# Refining a minibinder against an FAD-binding PCMH-type domain

The surface this binder covers is an exposed β-strand edge and the largely hydrophobic patch beside it. It belongs to an FAD-binding PCMH-type domain-containing protein from Pseudomonadota. All structures and effects on binding described here are computed, not measured.

Target sequence: MGDLQVRNRGTIGGSVANNDPAADYPAASLALGATINTDQRSISADDFFTGLFETALGEGEIVTSVSFPTPDKAAYVKFPNPATRYALVGVFVASGSDGVRVAVTGAGQNGVFRAEALESTLNGNFSANALDGVSVSPDGLATDIHAAADYRAHLIGVMAKRAVDACS

Starting binder, 79 residues: MTPVELLEFLLDEARENPGDVKIVGPDIEREGDKYFVTIEFGESDSDEVPLPIEPGARLTPEEIARIRANARRQLEELQ

Predicted complex (target, then binder):
């Protein structure tokens, strides 16, 4: 299998099409429940991001637009990486009539993901205090030269609380 | 959050996008009580505000003001 980044260079829809693990747009797409439109079809954000640098796009398929529903409340909070300009952990919280969605970027072994435990808690009580008792599992999180998975798990919890506070 | 506030957030994030992405004609749409912001990539056939955003490029305050004004006009037409 060839290098997918090389095949996608210069195509429309940059960070969304590449599922760049530290990118903001995949987090926004997933948290807001966006629809990704291609030259061939429409794909929900929930089905679009399939792994590190992987998406549901077929060969030659390109992203042409993304449609974002407007939430009631939303905030995106990032913990910077001192070694780079990219966030070590980014957490996007969105609340709307269909419930709470929480997307995490920068931390997942397989790219952007929804933090279901945080979502369940916030659906019951949309407050930073509700998250005090929630432990974020390091399972499936990245360990590299910048941070271990358990530190990233800790940061996800901290950033989620800050994002919820920012929605107020 | 208003559709204009969402659009502003998305355009700020687009300025930081590392890919070769040209953003054109952001549109605000309404279906029932819900508003949607659509961001198109690539060339536009529209007379709407074009955003020839290159990786690392920054929008000028004038470009942002025009995009905001257009989005508010679209929102007024939907209400």

The binder's second strand pairs with the target backbone from Thr64 to Thr70, laying Phe36, Ile39 and Phe41 against the target. Its first helix covers target Tyr25, Phe68, Tyr76 and Phe92. Each step mutates the current lead, the best design so far, and is compared with it. Residues belong to the binder unless identified as the target's.

## Step 1: Pro3 to Ala, Glu13 to Tyr, Phe41 to Arg

What happens when helix and strand change together? Predicted affinity is far lower, and no reliable binding arrangement emerges. Phe41 normally nestles among target Ile12, Val63 and Val66. Burying a charged arginine there is a likely cause, though the three mutations cannot be separated.

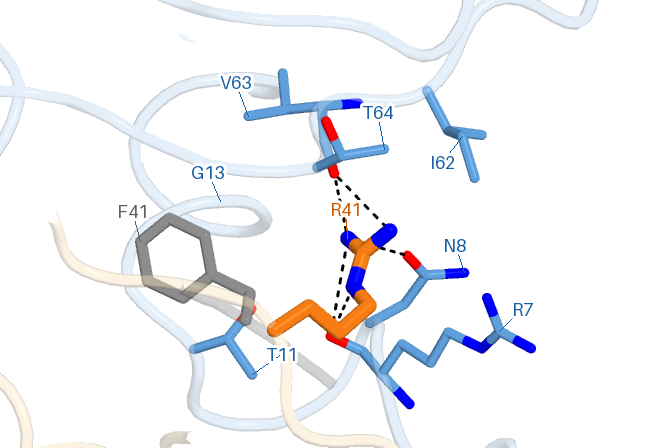
Phe41 to Arg near target Gly13, Val63 and Thr64, with the old side chain gray, the new one orange and target residues blue. In every panel, a dashed line is a polar contact in that particular model; the text goes by what most predictions agree on, which may be fewer bonds.

## Step 2: Pro3 to Leu, Leu11 to Phe, Ile23 to Met

How do three nonpolar exchanges fare? The variant scores below the starting design. Leu3 only grazes target Thr70, where proline rested, and Phe11 and Met23 make no lasting contact. Phe9 gains target Ala28, but Met1 loses its backbone hydrogen bonds to target Pro71 and Asp72, suggesting a loosened N-terminus.

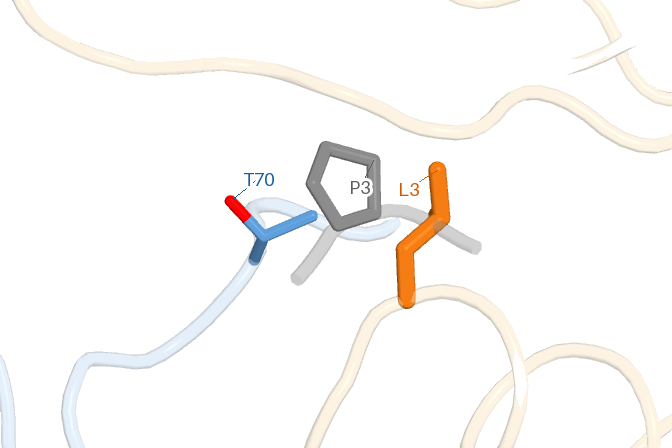
Pro3 to Leu beside target Thr70.

## Step 3: Leu6 to Met, Ile39 to Lys, Gly42 to Ser

What follows from these mutations in the helix and pairing strand? The design scores far below the current lead and cannot be placed with confidence. Leu6 and Ile39 both lie against target Phe68 in the lead. Methionine stays nonpolar, so lysine's charge beside that ring is the stronger suspect.

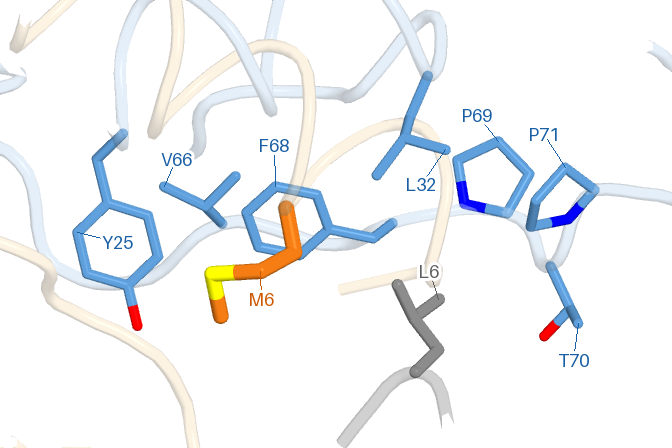
Leu6 to Met, overlaid on the earlier pose, near target Leu32, Phe68 and Thr70.

## Step 4: Pro18 to Phe, Phe36 to Lys, Ile39 to Val

What if a loop gains a ring while the strand gives one up? Predicted affinity is lower. Phe18 reaches target Ser15 and Tyr25, but Lys36 trades target Phe68 and Pro69 for Ser67. The shorter Val39 keeps its backbone bond yet also loses target Phe68. Uncovering that ring probably outweighs the new loop contacts.

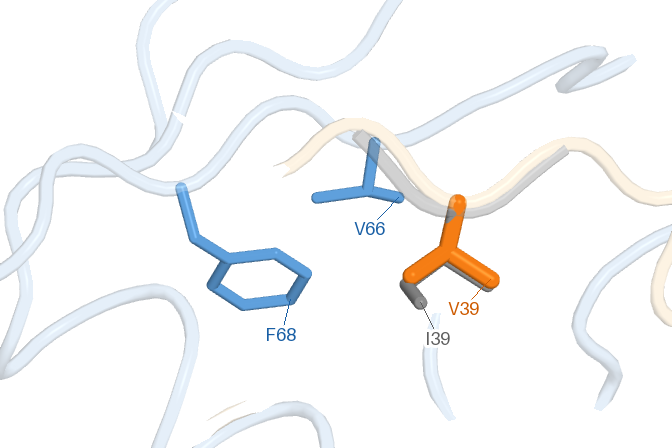
Ile39 to Val beside target Val66 and Phe68.

## Step 5: Leu10 to Phe, Gly19 to Ser, Glu43 to Tyr

How does the binder respond to two aromatics and a serine? It scores above the starting design and becomes the current lead, carrying all three mutations forward.

Phe10 keeps leucine's packing against target Tyr25 and Phe68 and adds Ala28, though a hydrogen bond to that tyrosine goes. Where Glu43 had no stable partner, Tyr43 lies against target Asn8 and Ile62 and hydrogen-bonds to Asn8 and the Val63 backbone. Ser19 merely brushes target Gly10. Either ring, or both, may help by covering more surface.

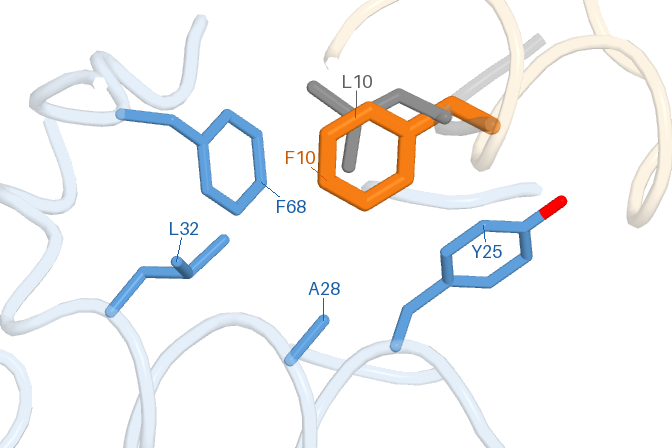
Leu10 to Phe among target Tyr25, Ala28, Leu32 and Phe68.

## Step 6: Met1 to Gly, Phe10 to Met, Glu13 to Asp, Pro50 to Ala

What do four smaller side chains do? They leave predicted affinity much lower. Gly1 retains a backbone bond but loses methionine's packing on target Thr70, Pro71 and Ala74. Met10 holds only target Phe68, giving up Tyr25 and Ala28. Asp13 still sits near the negative target Asp24, and position 50 stays off the interface. Lost nonpolar packing seems the likeliest explanation.

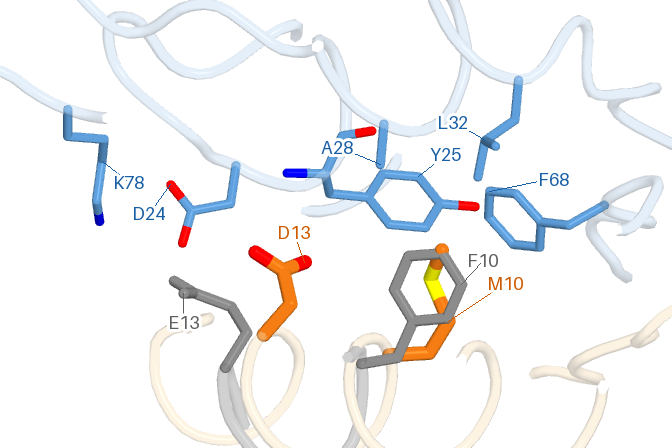
Phe10 to Met and Glu13 to Asp near target Asp24, Tyr25, Ala28 and Phe68.

## Step 7: Asp20 to Lys, Tyr35 to Leu, Ile39 to Val

Where does a charge reversal with two strand mutations land? It scores far below the lead, with no dependable model of the complex. In the lead, Asp20 hardly meets the target, Tyr35 bonds through its backbone, and Ile39 touches target Ile12 and Phe68. Trimming Ile39 may contribute, but these contacts do not explain so large a drop.

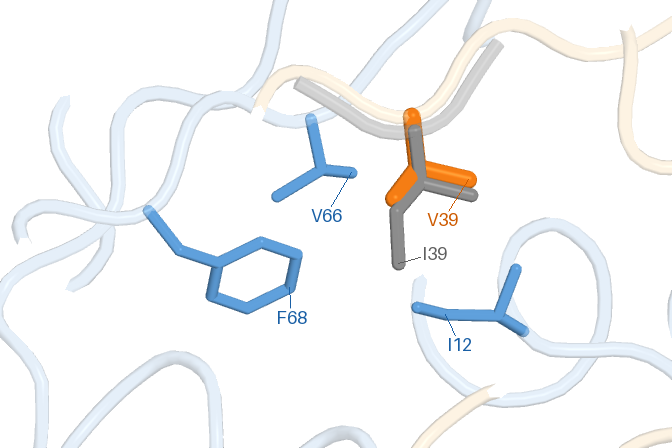
Ile39 to Val near target Ile12, Val66 and Phe68.

## Step 8: Glu13 to Val, Asn17 to Tyr, Tyr43 to Trp

Does a more hydrophobic trio alter the prediction? Predicted affinity is about the same, and the lead is kept. Val13 removes a like charge near target Asp24 while preserving packing, and Tyr17 makes only glancing contacts. Trp43 still covers target Asn8 and Ile62 but lacks tyrosine's hydrogen bonds. Gains and losses may cancel.

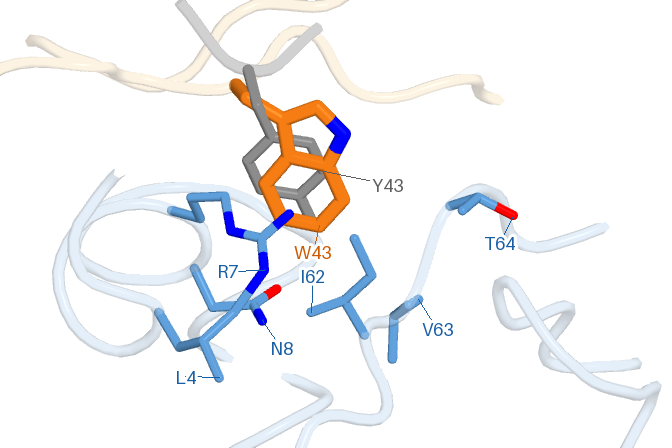
Tyr43 to Trp near target Asn8, Ile62 and Val63.

## Step 9: Lys34 to Tyr, Tyr35 to Met, Asp45 to Tyr, Pro50 to Arg

What comes of changing the strand's start and the loop beyond it? Predicted affinity is far lower, and the binder's placement becomes uncertain. The salt bridge from Lys34 to target Asp98 is no longer possible, while Asp45 and Pro50 had little or no contact to lose. No single cause stands out.

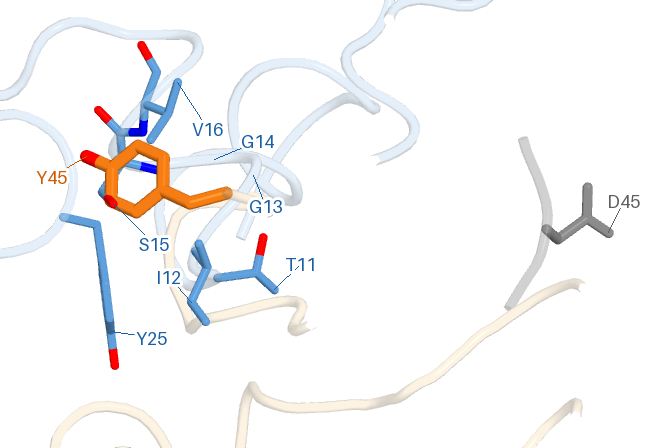
Asp45 to Tyr, overlaid on the earlier pose, with target Thr11 through Val16 and Tyr25.

## Step 10: Asp12 to Gln, Ser46 to Asp, Glu48 to Asp

How much do these polar exchanges matter? The variant scores level with the lead and is not retained. Position 12 stays clear of the target, Asp46 loses serine's faint contacts, and Asp48 skims target Ile62. Such peripheral sites plausibly contribute little, although Tyr43 does lose its packing on target Asn8.

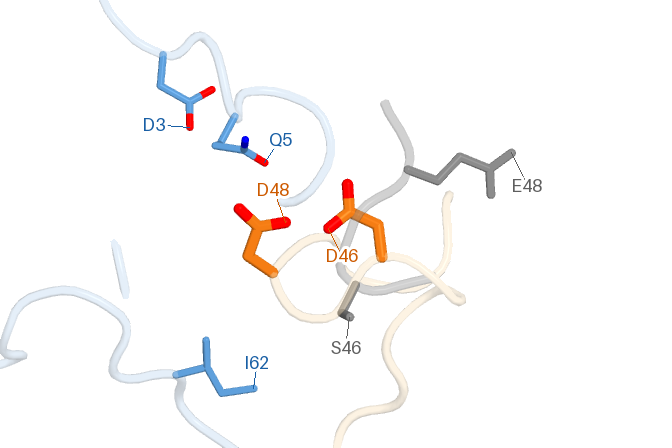
Glu48 to Asp and Ser46 to Asp with target Asp3, Gln5 and Ile62, the old binder overlaid on the new pose.

## Step 11: Pro3 to Met, Asp20 to Leu, Glu40 to Met, Leu51 to Pro

What if two acids turn nonpolar while one proline goes and another arrives? The result scores below the lead. Met3 settles on target Thr70, Leu20 remains marginal, and Met40 meets target Ser65 as glutamate did. The binder shifts, with Met1 leaving target Pro71 and moving its backbone bond from target Asp72 to Ala74. That may be a poorer fit.

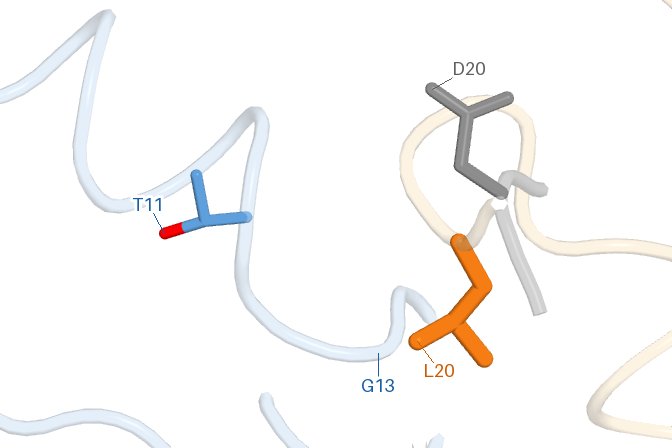
Asp20 to Leu near target Thr11 and Gly13, the old binder overlaid on the new pose.

## Step 12: Asn17 to Leu, Asp20 to Lys, Tyr35 to Leu, Val37 to Ile

How do two mutations from step 7 behave in new company? Predicted affinity is lower than the lead's. Leu35 and Ile37 keep their backbone bonds and add packing on target Thr70, with Ile37 also reaching target Phe68. Leu17 and Lys20 offer little. The binder again shifts, Met1 loses target Pro71 and Asp72, and Tyr43 slips off target Asn8, apparently outweighing the local gains.

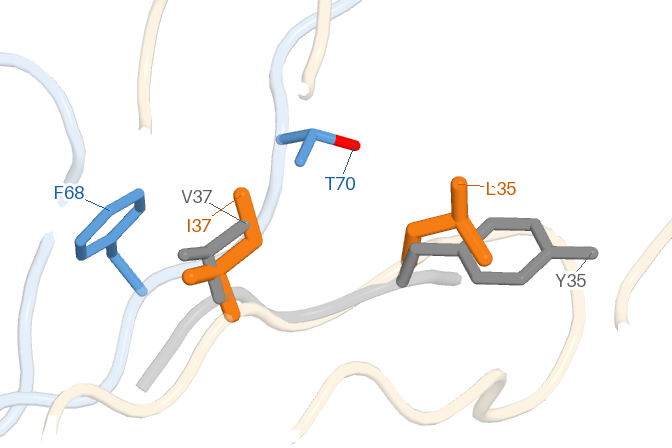
Val37 to Ile and Tyr35 to Leu beside target Phe68 and Thr70.

## Step 13: Arg15 to Ala, Pro26 to Ala, Lys34 to Gln, Leu51 to Phe

What is the effect of a set that removes two positive charges? Predicted affinity is far higher, and all four mutations pass into the new lead.

Gln34 exchanges lysine's salt bridge with target Asp98 for packing on target Pro69 and a hydrogen bond to the Thr70 backbone, perhaps securing the end of the strand pairing. Val49 gains target Ile62, while Glu40 leaves target Ser65. Ala15, Ala26 and Phe51 have no persistent target contacts but could act through the binder's fold, so Gln34 cannot take sole credit.

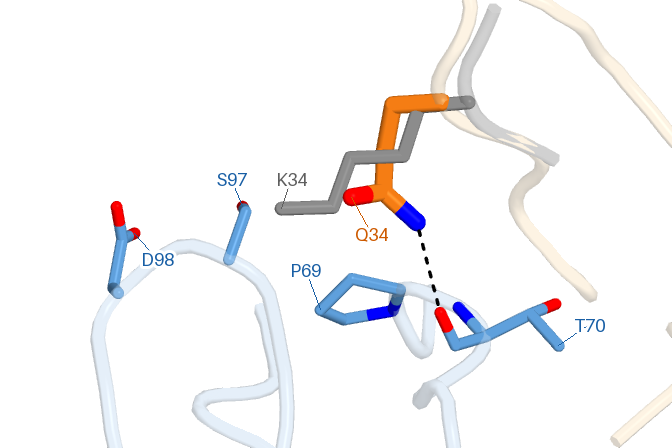
Lys34 to Gln with target Pro69, Thr70, Ser97 and Asp98.

## Step 14: Phe10 to Trp, Tyr35 to Asp, Asp45 to Glu

How does a larger ring fare alongside two acidic substitutions? This design scores far below the new lead. Trp10 keeps target Tyr25, Ala28 and Phe68 but loses Ile12. Asp35 preserves the backbone bonds, and Glu45 loses only faint contacts. These modest changes leave the drop largely unexplained; tryptophan may fit awkwardly, or aspartate may destabilize the strand.

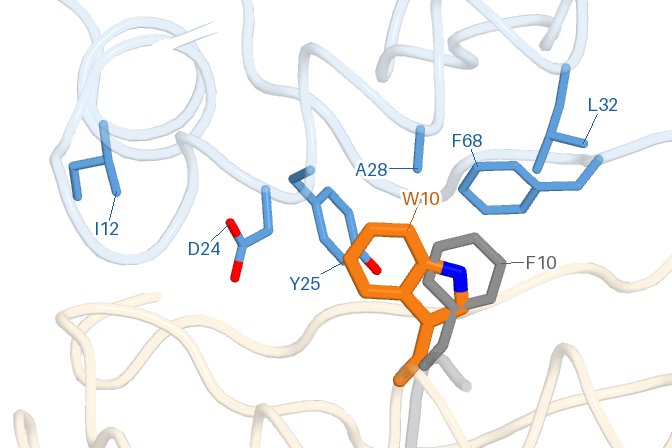
Phe10 to Trp among target Ile12, Tyr25, Ala28 and Phe68.

## Step 15: Tyr35 to Asn, Ile39 to Ser, Asp45 to Glu

What about small polar strand residues with a longer loop acid? Predicted affinity ends up much lower. Backbone pairing survives, and Glu45 stays peripheral. Ser39 hydrogen-bonds to target Tyr25 but abandons Phe68, and Val49 loses target Ile62. The new bond is probably poor compensation for nonpolar packing, and Asn35 may also weaken the strand.

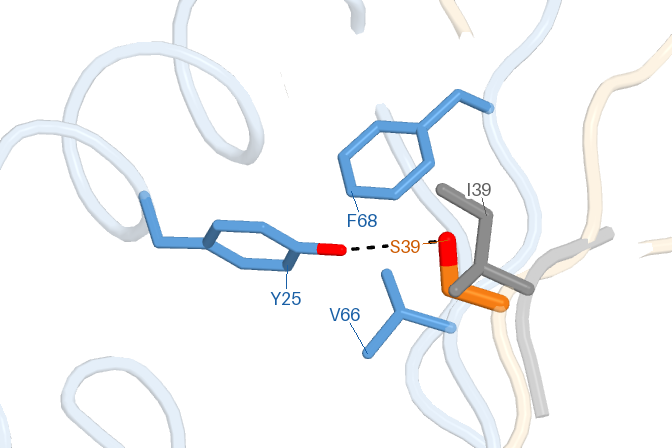
Ile39 to Ser near target Tyr25, Val66 and Phe68.

## Step 16: Val21 to Arg, Gln34 to Glu, Phe36 to Arg, Tyr43 to Asp

What do four added charges bring? The variant scores below the lead. Arg21 trades target Thr11 and Gly13 for Ile12 and Gly14, and Glu34 bonds to target Ser97 instead of Thr70. Arg36 bonds to target Ser67 and keeps Phe68 but loses Pro69. Asp43 gives up tyrosine's hold on target Ile62 and Val63. Both ends of the strand appear less well anchored.

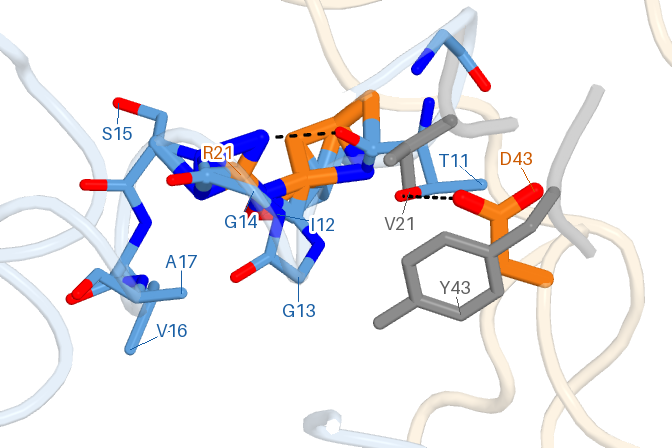
Val21 to Arg and Tyr43 to Asp with target Thr11, Ile12, Gly13 and Gly14.

## Step 17: Thr2 to Ser, Glu13 to Gln, Asp20 to Tyr

What results from neutralizing two acids and trimming a threonine? Predicted affinity is essentially unchanged, so the lead stands. Gln13 removes the like charge near target Asp24 but loses packing on it and on target Tyr25, possibly an even trade. Ser2 and Tyr20 touch the target only lightly.

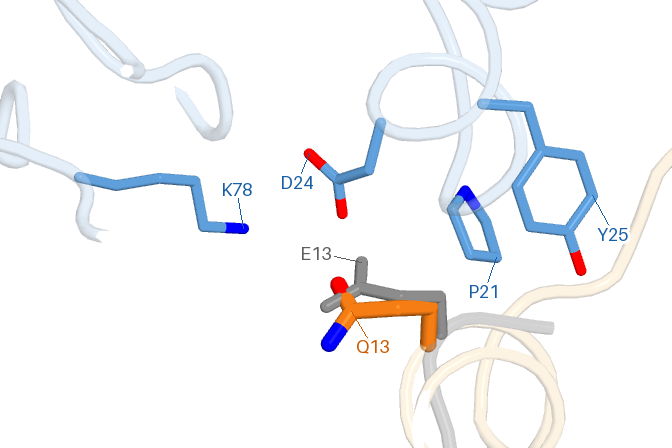
Glu13 to Gln near target Asp24, Tyr25 and Lys78.

## The final design

The best design comes from step 13, with predicted affinity far higher than at the start and a confidently modelled interface. It carries Leu10 to Phe, Gly19 to Ser and Glu43 to Tyr, followed by Arg15 to Ala, Pro26 to Ala, Lys34 to Gln and Leu51 to Phe.

Final sequence: MTPVELLEFFLDEAAENPSDVKIVGADIEREGDQYFVTIEFGYSDSDEVPFPIEPGARLTPEEIARIRANARRQLEELQ

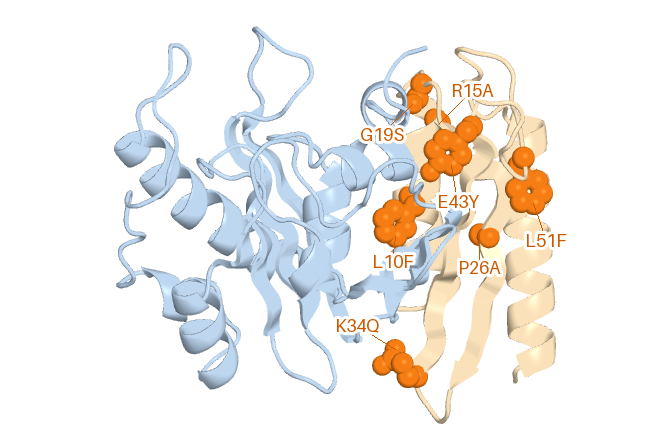
The final complex, with the target pale blue, the binder pale orange and side chains that differ from the start as orange spheres.

## What this target wants from a binder

The predictions favor a strand paired along target Thr64 to Thr70, with hydrophobic side chains sealing the adjacent patch. Phe10, Phe36 and Ile39 gather around target Phe68, while Phe41 covers target Ile12, Val63 and Val66. At the strand's ends, they favor neutral residues that both pack and hydrogen-bond, as Gln34 and Tyr43 do, and at the N-terminus, Met1 seated against target Pro71 and Ala74.

They disfavor charge at positions 36, 39 and 41, a smaller side chain at 39, and methionine or tryptophan in place of Phe10. Every variant replacing Tyr35 also scores lower, although its backbone contacts do not reveal why. Removing the charge of Glu13 brings no evident gain. Because the mutations always come in groups, each of these preferences remains an inference.